# Fitting a nanobody to the helices of an HD/PDEase domain

A helical surface that mixes greasy and charged side chains poses a two-part problem: a binder must shield the hydrocarbon from water without stranding the charges. Here that surface belongs to an HD/PDEase domain-containing protein from Pseudomonadota, and the binder is a nanobody. Nothing here is measured; all structures and outcomes are computed.

Target: MLNRKSTSNDGMVLDALLYAHELHKGQVRKGSNLPYINHPVAVSYLVAQYKRSKHLADLITAALLHDLVEDTTATLVDIEKRFSPMVAGLVHELTSDRNEIERLGKLAYLQQKFLKLSKYALVIKLADRLHNVSDQPTEQTLADTLILMNYLEQHRELTRTQEQLVDQIVKTCFRKQSPQVDA

Starting nanobody: QVQLQESGGGLVQAGGSLRLSCTASGRTSSIIVMGWFRQAPGKDREFVAAIFWRSGSTDNAGSVKGRFTISRDNAKNTVYLQMNSLKPEDTAVYYCAAVSVSPSDPSDVDGYWGQGTQVTVSS

Predicted complex (target, then binder):
């Protein structure tokens, strides 16, 4: 088997897809009832759409795997061995801390997390958020997301890619606004 | 606690231009995004254009891209929709809309809508 480590790591991305598919097997996305794997695939596509980087294969791989530790039996040790320390580090950053969510509440937890994520992990997290508001969002999801994006812009300097994703997230939420009945 | 006042609608011939204005008052510093929707007779209300309050970035629906331009005058808290190359299918009531942080709950947002202004494009 040929392993290429140049600017593209196609074997790594395909391996990640197959691994994520196996571990998410039997899980469904609420609302649509589509296989859960459709979510990490969509997130990986969004990362590829917005990001140019020599690390793009690592970022796509991490996007495909970002829910594995949170939602499956996968461990960070397994991910590091199968893929790389960079991928495992990104997945670690993207995995929720249940104790902190319970202590702070979901919105406050996410506000703090968005400020702390590394440059690359924030790109993946924003792509994750964009898919969530694009894929049958609840009204509460739209409201929380607008608060999160406003908070992020107020408290953190963003890269060009991060700004583009924030802009697209806010546009998506705004496009879904329902009119109130008023005079 | 944001109030929106629209103006600039009217009757125009196909190929013509029209400029809509929407002035925001109240807690304008809490606005996240502001823009325009429209509703044609017998159709659902649809997105037209938006401008991000902090960044100034803009978004246009595909159907109006290249013909409509949204802009902002910061000094007047006013958003404009310049509509060029108008077509009969642009006929609709145009609504200004804004989303802001709720004054009563900083973890929530409020949506605000203007009364609407009629735009009619004759063939």
């Amino acid at each position: 088997m040929l392993n290429r480590k140049s600017t593209s790591n196609d074997g790594m991305v395909l391996d990640a897809l197959l691994y994520a598919h196996e571990l998410h097997k039997g899980q469904v996305r609420k609302g649509s009832n589509l296989p859960y794997i459709n979510h990490p695939v969509a997130v990986s596509y969004l990362v590829a759409q917005y990001k140019r980087s020599k690390h793009l294969a690592d970022l796509i791989t991490a996007a495909l795997l970002h829910d594995l530790v949170e939602d499956t039996t996968a461990t960070l040790v397994d991910i590091e061995k199968r893929f790389s320390p960079m991928v495992a580090g990104l997945v670690h950053e993207l995995t929720s801390d249940r104790n902190e969510i319970e202590r702070l509440g979901k919105l406050a937890y996410l506000q703090q997390k968005f400020l702390k994520l590394s440059k690359y992990a924030l790109v993946i997290k924003l792509a994750d958020r964009l898919h969530n508001v694009s894929d049958q969002p609840t009204e509460q999801t739209l409201a929380d997301t607008l608060i999160l994006m406003n908070y992020l812009e107020q408290h953190r300097e963003l890269t060009r890619t991060q700004e583009q994703l924030v802009d697209q997230i806010v546009k998506t939420c705004f496009r879904k606004q329902s009119p109130q009945v008023d005079a | 606690q944001v109030q929106l006042q629209e103006s600039g609608g009217g009757l125009v011939q196909a190929g013509g231009s029209l400029r809509l204005s929407c002035t925001a008052s109240g807690r304008t510093s809490s606005i996240i995004v502001m823009g325009w929707f429209r509703q044609a007779p017998g159709k659902d209300r649809e997105f037209v254009a938006a401008i991000f309050w902090r960044s100034g970035s803009t978004d246009n629906a595909g159907s109006v891209k290249g013909r409509f331009t949204i802009s902002r005058d910061n000094a007047k808290n006013t958003v404009y929709l310049q509509m060029n190359s108008l077509k009969p299918e642009d006929t609709a009531v145009y609504y200004c809309a804004a989303v802001s942080v709720s004054p009563s709950d900083p973890s929530d947002v409020d949506g605000y809508w203007g009364q609407g202004t009629q735009v009619t494009v004759s063939s």

Numbering runs sequentially along each chain, without an antibody scheme. Each design changes the current lead, initially the starting nanobody, and is compared with it.

## Around the target's F174

The first design is V33L+V99N. The binder's V33, in CDR1, rests on target V170 and F174, while V99, in CDR3, meets F174 and Q177. Predicted affinity turns out lower. L33 keeps the same partners, and N99 adds target L146 and a hydrogen bond to Q177, but binder S57 loses its bond to target D167. Leucine's shape or an amide beside a greasy patch could be responsible.

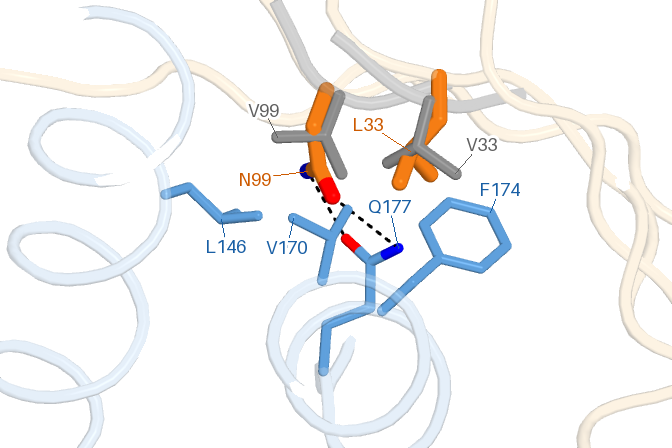
V99N and V33L near target L146, V170, F174 and Q177, with old side chains gray, new ones orange and target residues blue. Each close-up shows one of several predicted models, with close polar atoms joined by dashes; the description keeps to bonds found in a majority of the models.

V33I+R54K changes the same valine along with CDR2's R54, which lies against target E153 and Q154. Modelled binding is enhanced, and this becomes the current lead. I33 stays on V170 and F174, while K54 only grazes E153. Isoleucine may fill the space better while keeping valine's branching near the backbone, though neither change is tested alone.

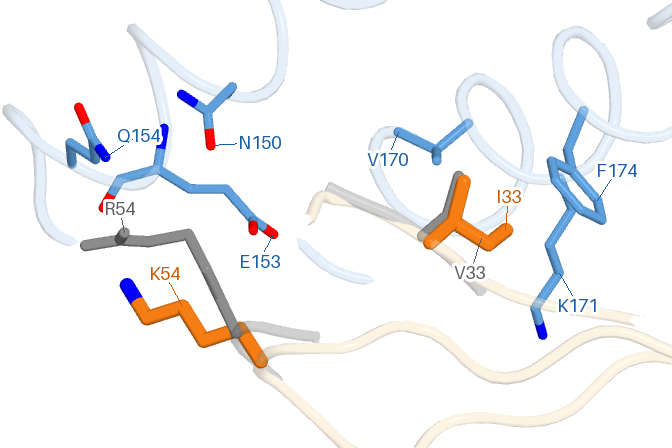
V33I and R54K with target N150, E153, Q154, V170, K171 and F174.

Next is I33L+T58P. Binder I33 covers target V170 and F174, and the backbone of CDR2's T58 hydrogen-bonds to target K171. With this pair, the binder is expected to fall far short of the lead. L33 retains its partners, but P58 has no steady contact. Proline's ring may distort the backbone that held K171.

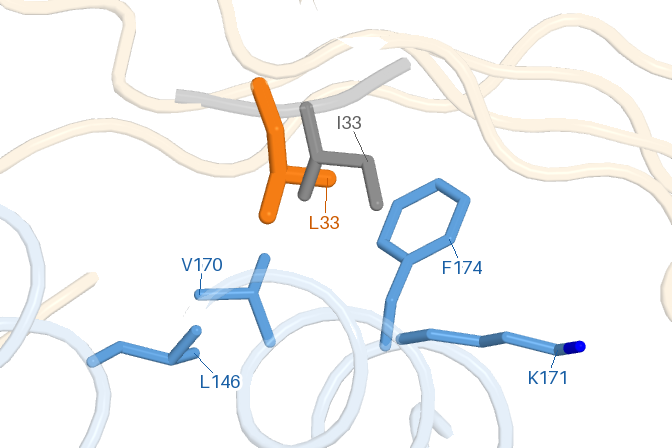
I33L beside target L146, V170, K171 and F174.

I32A+G35D alters CDR1, where I32 touches target N150 and G35 just brushes F174. The pair seems to hurt predicted binding badly, and no reliable pose emerges. Plausibly, alanine gives up packing while aspartate buries a charge beside an aromatic ring.

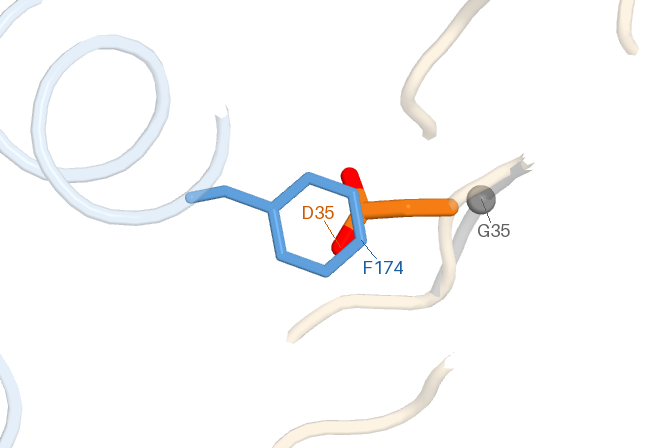
G35D near target F174, overlaid on the lead's pose.

## CDR2 and the target's charges

G35I+D59W changes that glycine together with CDR2's D59, which leans on target K171 and forms a salt bridge with R175. The modelled complex shows severely impaired binding, with no dependable arrangement. Both replacements add bulk, and tryptophan cannot supply the negative charge.

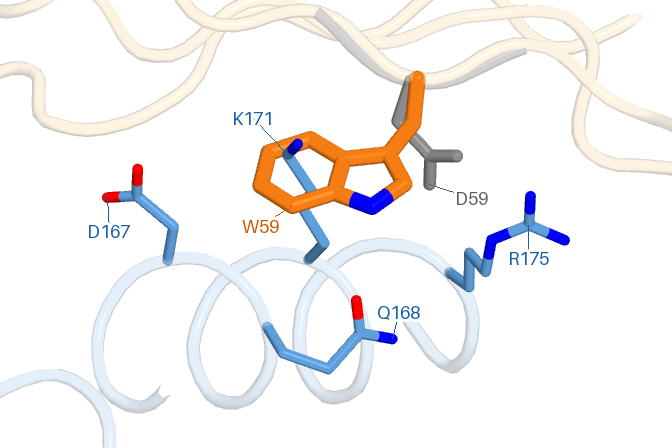
D59W overlaid on the lead's pose, with target D167, Q168, K171 and R175.

S55F+D59T replaces the same bridging aspartate and CDR2's S55, which barely reaches target D167. Predicted affinity comes out far lower, and the binder's placement is uncertain. The missing charge is one suspect, and a large ring beside D167 is another.

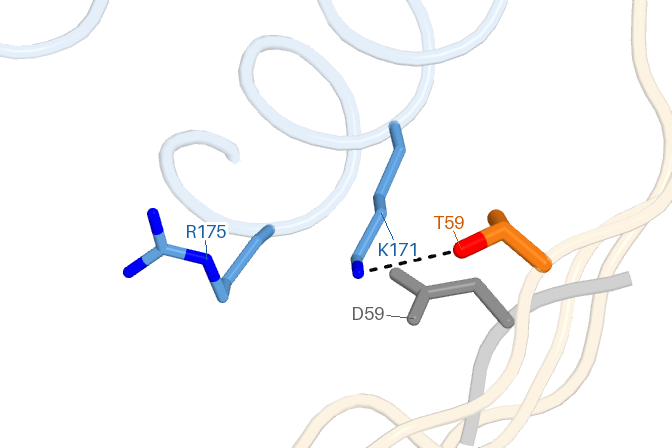
D59T with target K171 and R175.

## CDR3 and the target's Q177 and I147

In S107T+G111Y, binder S107 skims target L107 and I147, and G111 has no steady partner. Computed binding improves, making this the current lead. T107 remains peripheral, while Y111 lies against target Q177. Binder F37 also reaches Q177, and V101 gains target N150, though I32 and V99 shed contacts. The tyrosine's broad face is a plausible contributor, but its effect is not isolated.

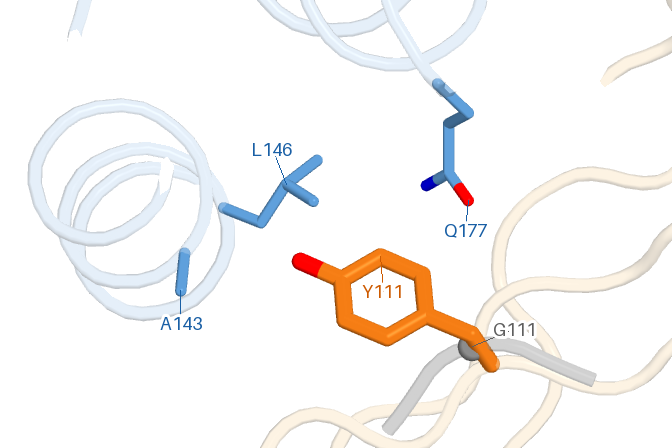
G111Y with target A143, L146 and Q177.

T107A+V109N changes that peripheral threonine and binder V109, which sits on target A143 and I147. This design is expected to underperform the lead. A107 still grazes I147, but N109 holds only A143. An amide is probably a poor cover for these hydrocarbon side chains.

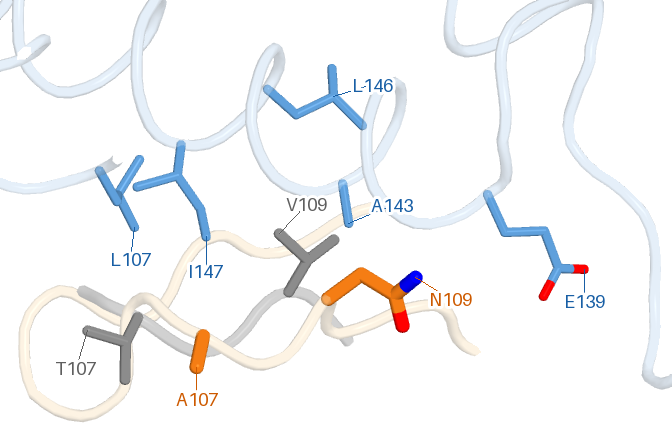
V109N and T107A with target L107, E139, A143, L146 and I147.

## Across the charged and greasy patches

D59R, alone, reverses the binder charge facing target K171 and R175. It appears to damage predicted binding greatly. The pose shifts: R59 forms salt bridges with target E153 and D167, and binder F47 leaves F174 and R175. Repulsion from the original positive partners likely drives the move, and the new bridges do not compensate.

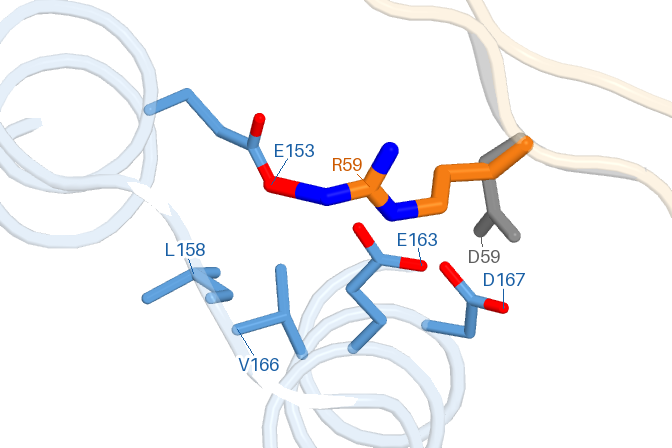
D59R with target E153, L158, E163, V166 and D167, the old binder overlaid on the new pose.

V101T changes a CDR3 valine nestled against target L146, I147 and N150. The complex shows weaker predicted binding. T101 keeps only a faint touch on N150. Threonine is nearly valine's shape, so swapping a methyl for a hydroxyl probably costs hydrophobic packing.

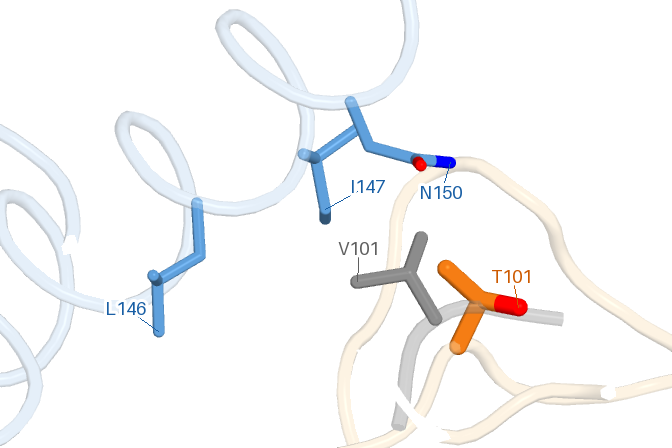
V101T with target L146, I147 and N150.

I33L+V101F enlarges that valine and reshapes binder I33, which lies over target V170 and F174. Modelled affinity turns out much lower, with no trustworthy pose. Phenylalanine may be too large, though L33, present in other weaker designs, may share the blame.

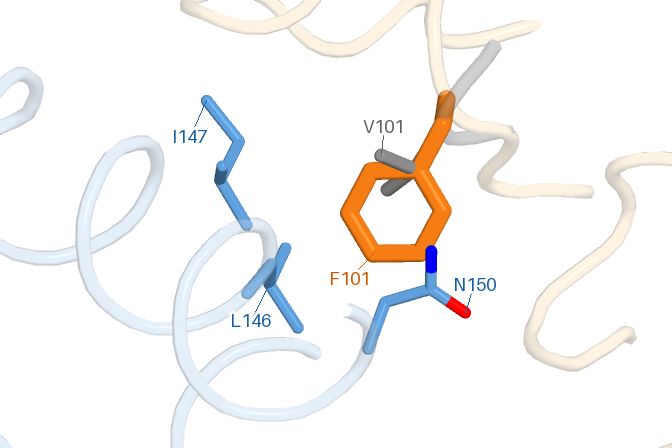
V101F with target L146, I147 and N150.

D59N+V101L neutralizes the binder's partner for target K171 and R175 and lengthens its valine on L146, I147 and N150. Predicted binding is reduced. In a shifted pose, N59 hydrogen-bonds to target D167 and touches V170, while L101 keeps only I147. Losing the charge may release CDR2 from R175, and leucine may fit less neatly than valine.

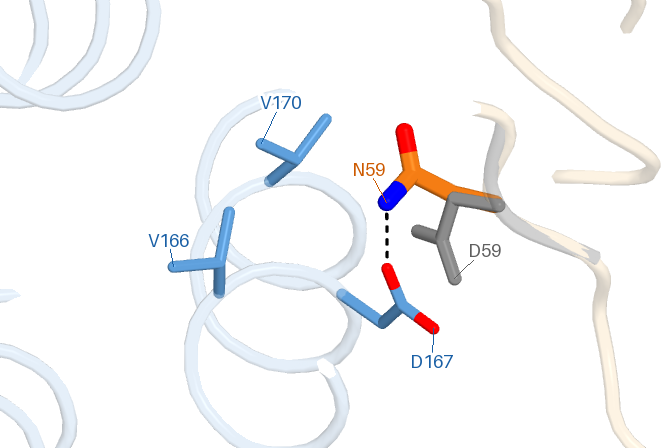
D59N with target V166, D167 and V170, the old binder overlaid on the new pose.

## The binder's face over D167 to F174

A50R+F52H changes CDR2's A50, against target F174, and F52, spanning D167, V170 and K171. The binder is expected to trail the lead by a wide margin, and it finds no convincing pose. A long, charged arginine may not fit where alanine meets the ring; histidine's part is unclear.

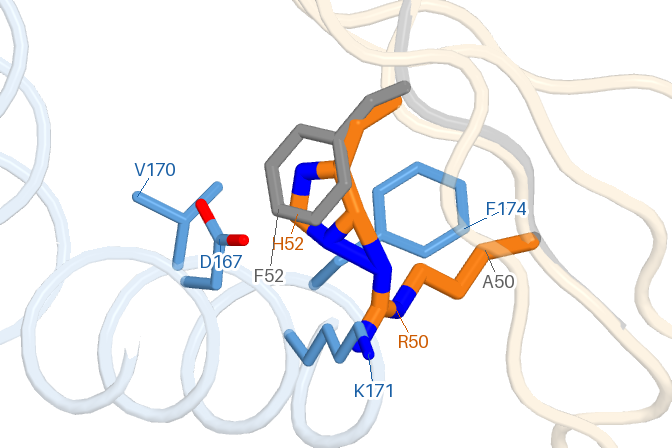
F52H and A50R overlaid on the lead's pose, with target D167, V170, K171 and F174.

V99T alters a binder valine touching target F174. It seems to matter little for predicted binding, and the lead stays. T99 trades that contact for a hydrogen bond to target Q177, and binder S57 gains one to K171. These gains may offset the lost packing.

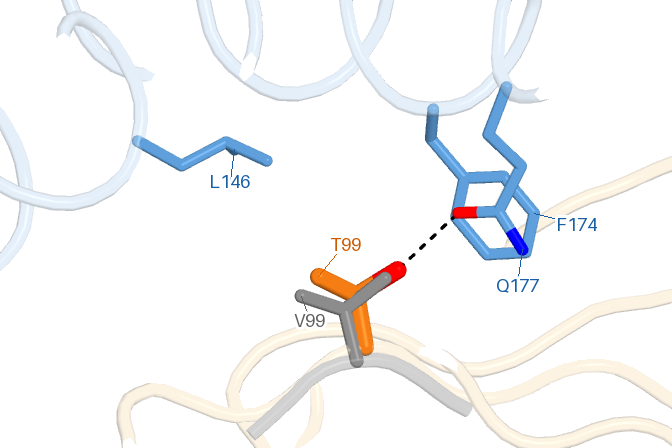
V99T with target L146, F174 and Q177.

I33F+D59S changes the binder's contacts with target V170 and F174 and with K171 and R175. The computed complex shows sharply impaired binding and no settled pose. A crowding ring, the missing charge or both could explain it.

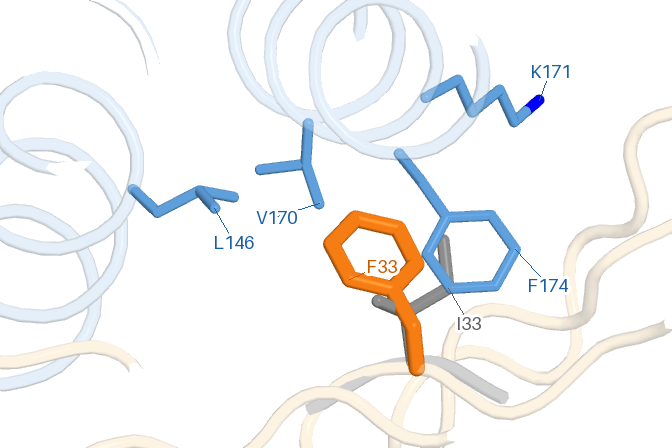
I33F overlaid on the lead's pose, with target L146, V170, K171 and F174.

F52V shrinks the binder side chain lying across target D167, V170 and K171. Predicted affinity turns out higher, and this becomes the current lead. V52 keeps D167 and K171. Binder I33 now reaches K171, S55 hydrogen-bonds to D167, and S57 rests against that aspartate. Removing the ring apparently lets its neighbors settle closer to the helix.

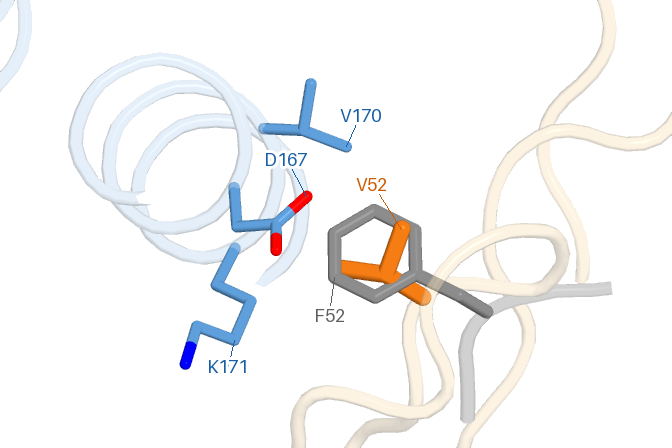
F52V with target D167, V170 and K171.

## What this target wants

The best design overall carries V33I+F52V+R54K+S107T+G111Y. It is predicted to bind far better than the start, with a confidently modelled interface.

Final nanobody: QVQLQESGGGLVQAGGSLRLSCTASGRTSSIIIMGWFRQAPGKDREFVAAIVWKSGSTDNAGSVKGRFTISRDNAKNTVYLQMNSLKPEDTAVYYCAAVSVSPSDPTDVDYYWGQGTQVTVSS

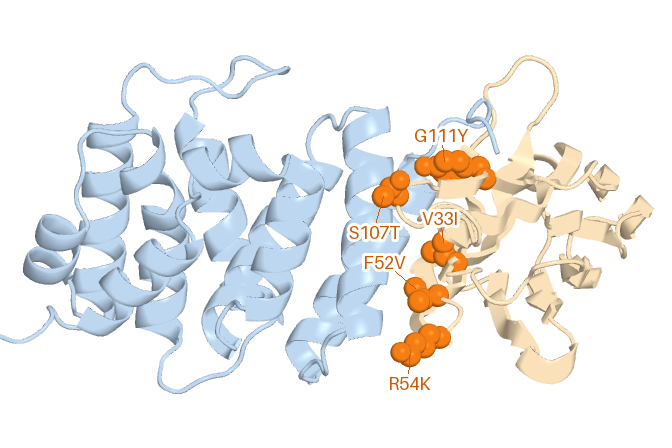
The final complex, with the target pale blue, the binder pale orange and side chains that differ from the start as orange spheres.

The predictions favor a close hydrophobic fit around target F174, supplied by binder I33, F37, F47, A50, A97 and V99, with threonine tolerated at 99. Binder positions 101 and 109 do best as valines, facing the target helix that carries A143, L146, I147 and N150. At the edge, Y111 covers target Q177, while framework R45 and W113 meet P179.

For the target's charged stretch, the predictions favor binder D59 against K171 and R175, since every design replacing it fares worse. They also favor a compact V52, which appears to leave room for S55, S57 and the T58 backbone to engage target D167 and K171.

The clearest things to avoid are a positive charge at binder position 59 and a polar side chain at 101. Designs with bulk or charge at 35 or 50, leucine or phenylalanine at 33, proline at 58, larger residues at 101 or asparagine at 109 are also predicted to bind less well, although each of those changes comes paired with another.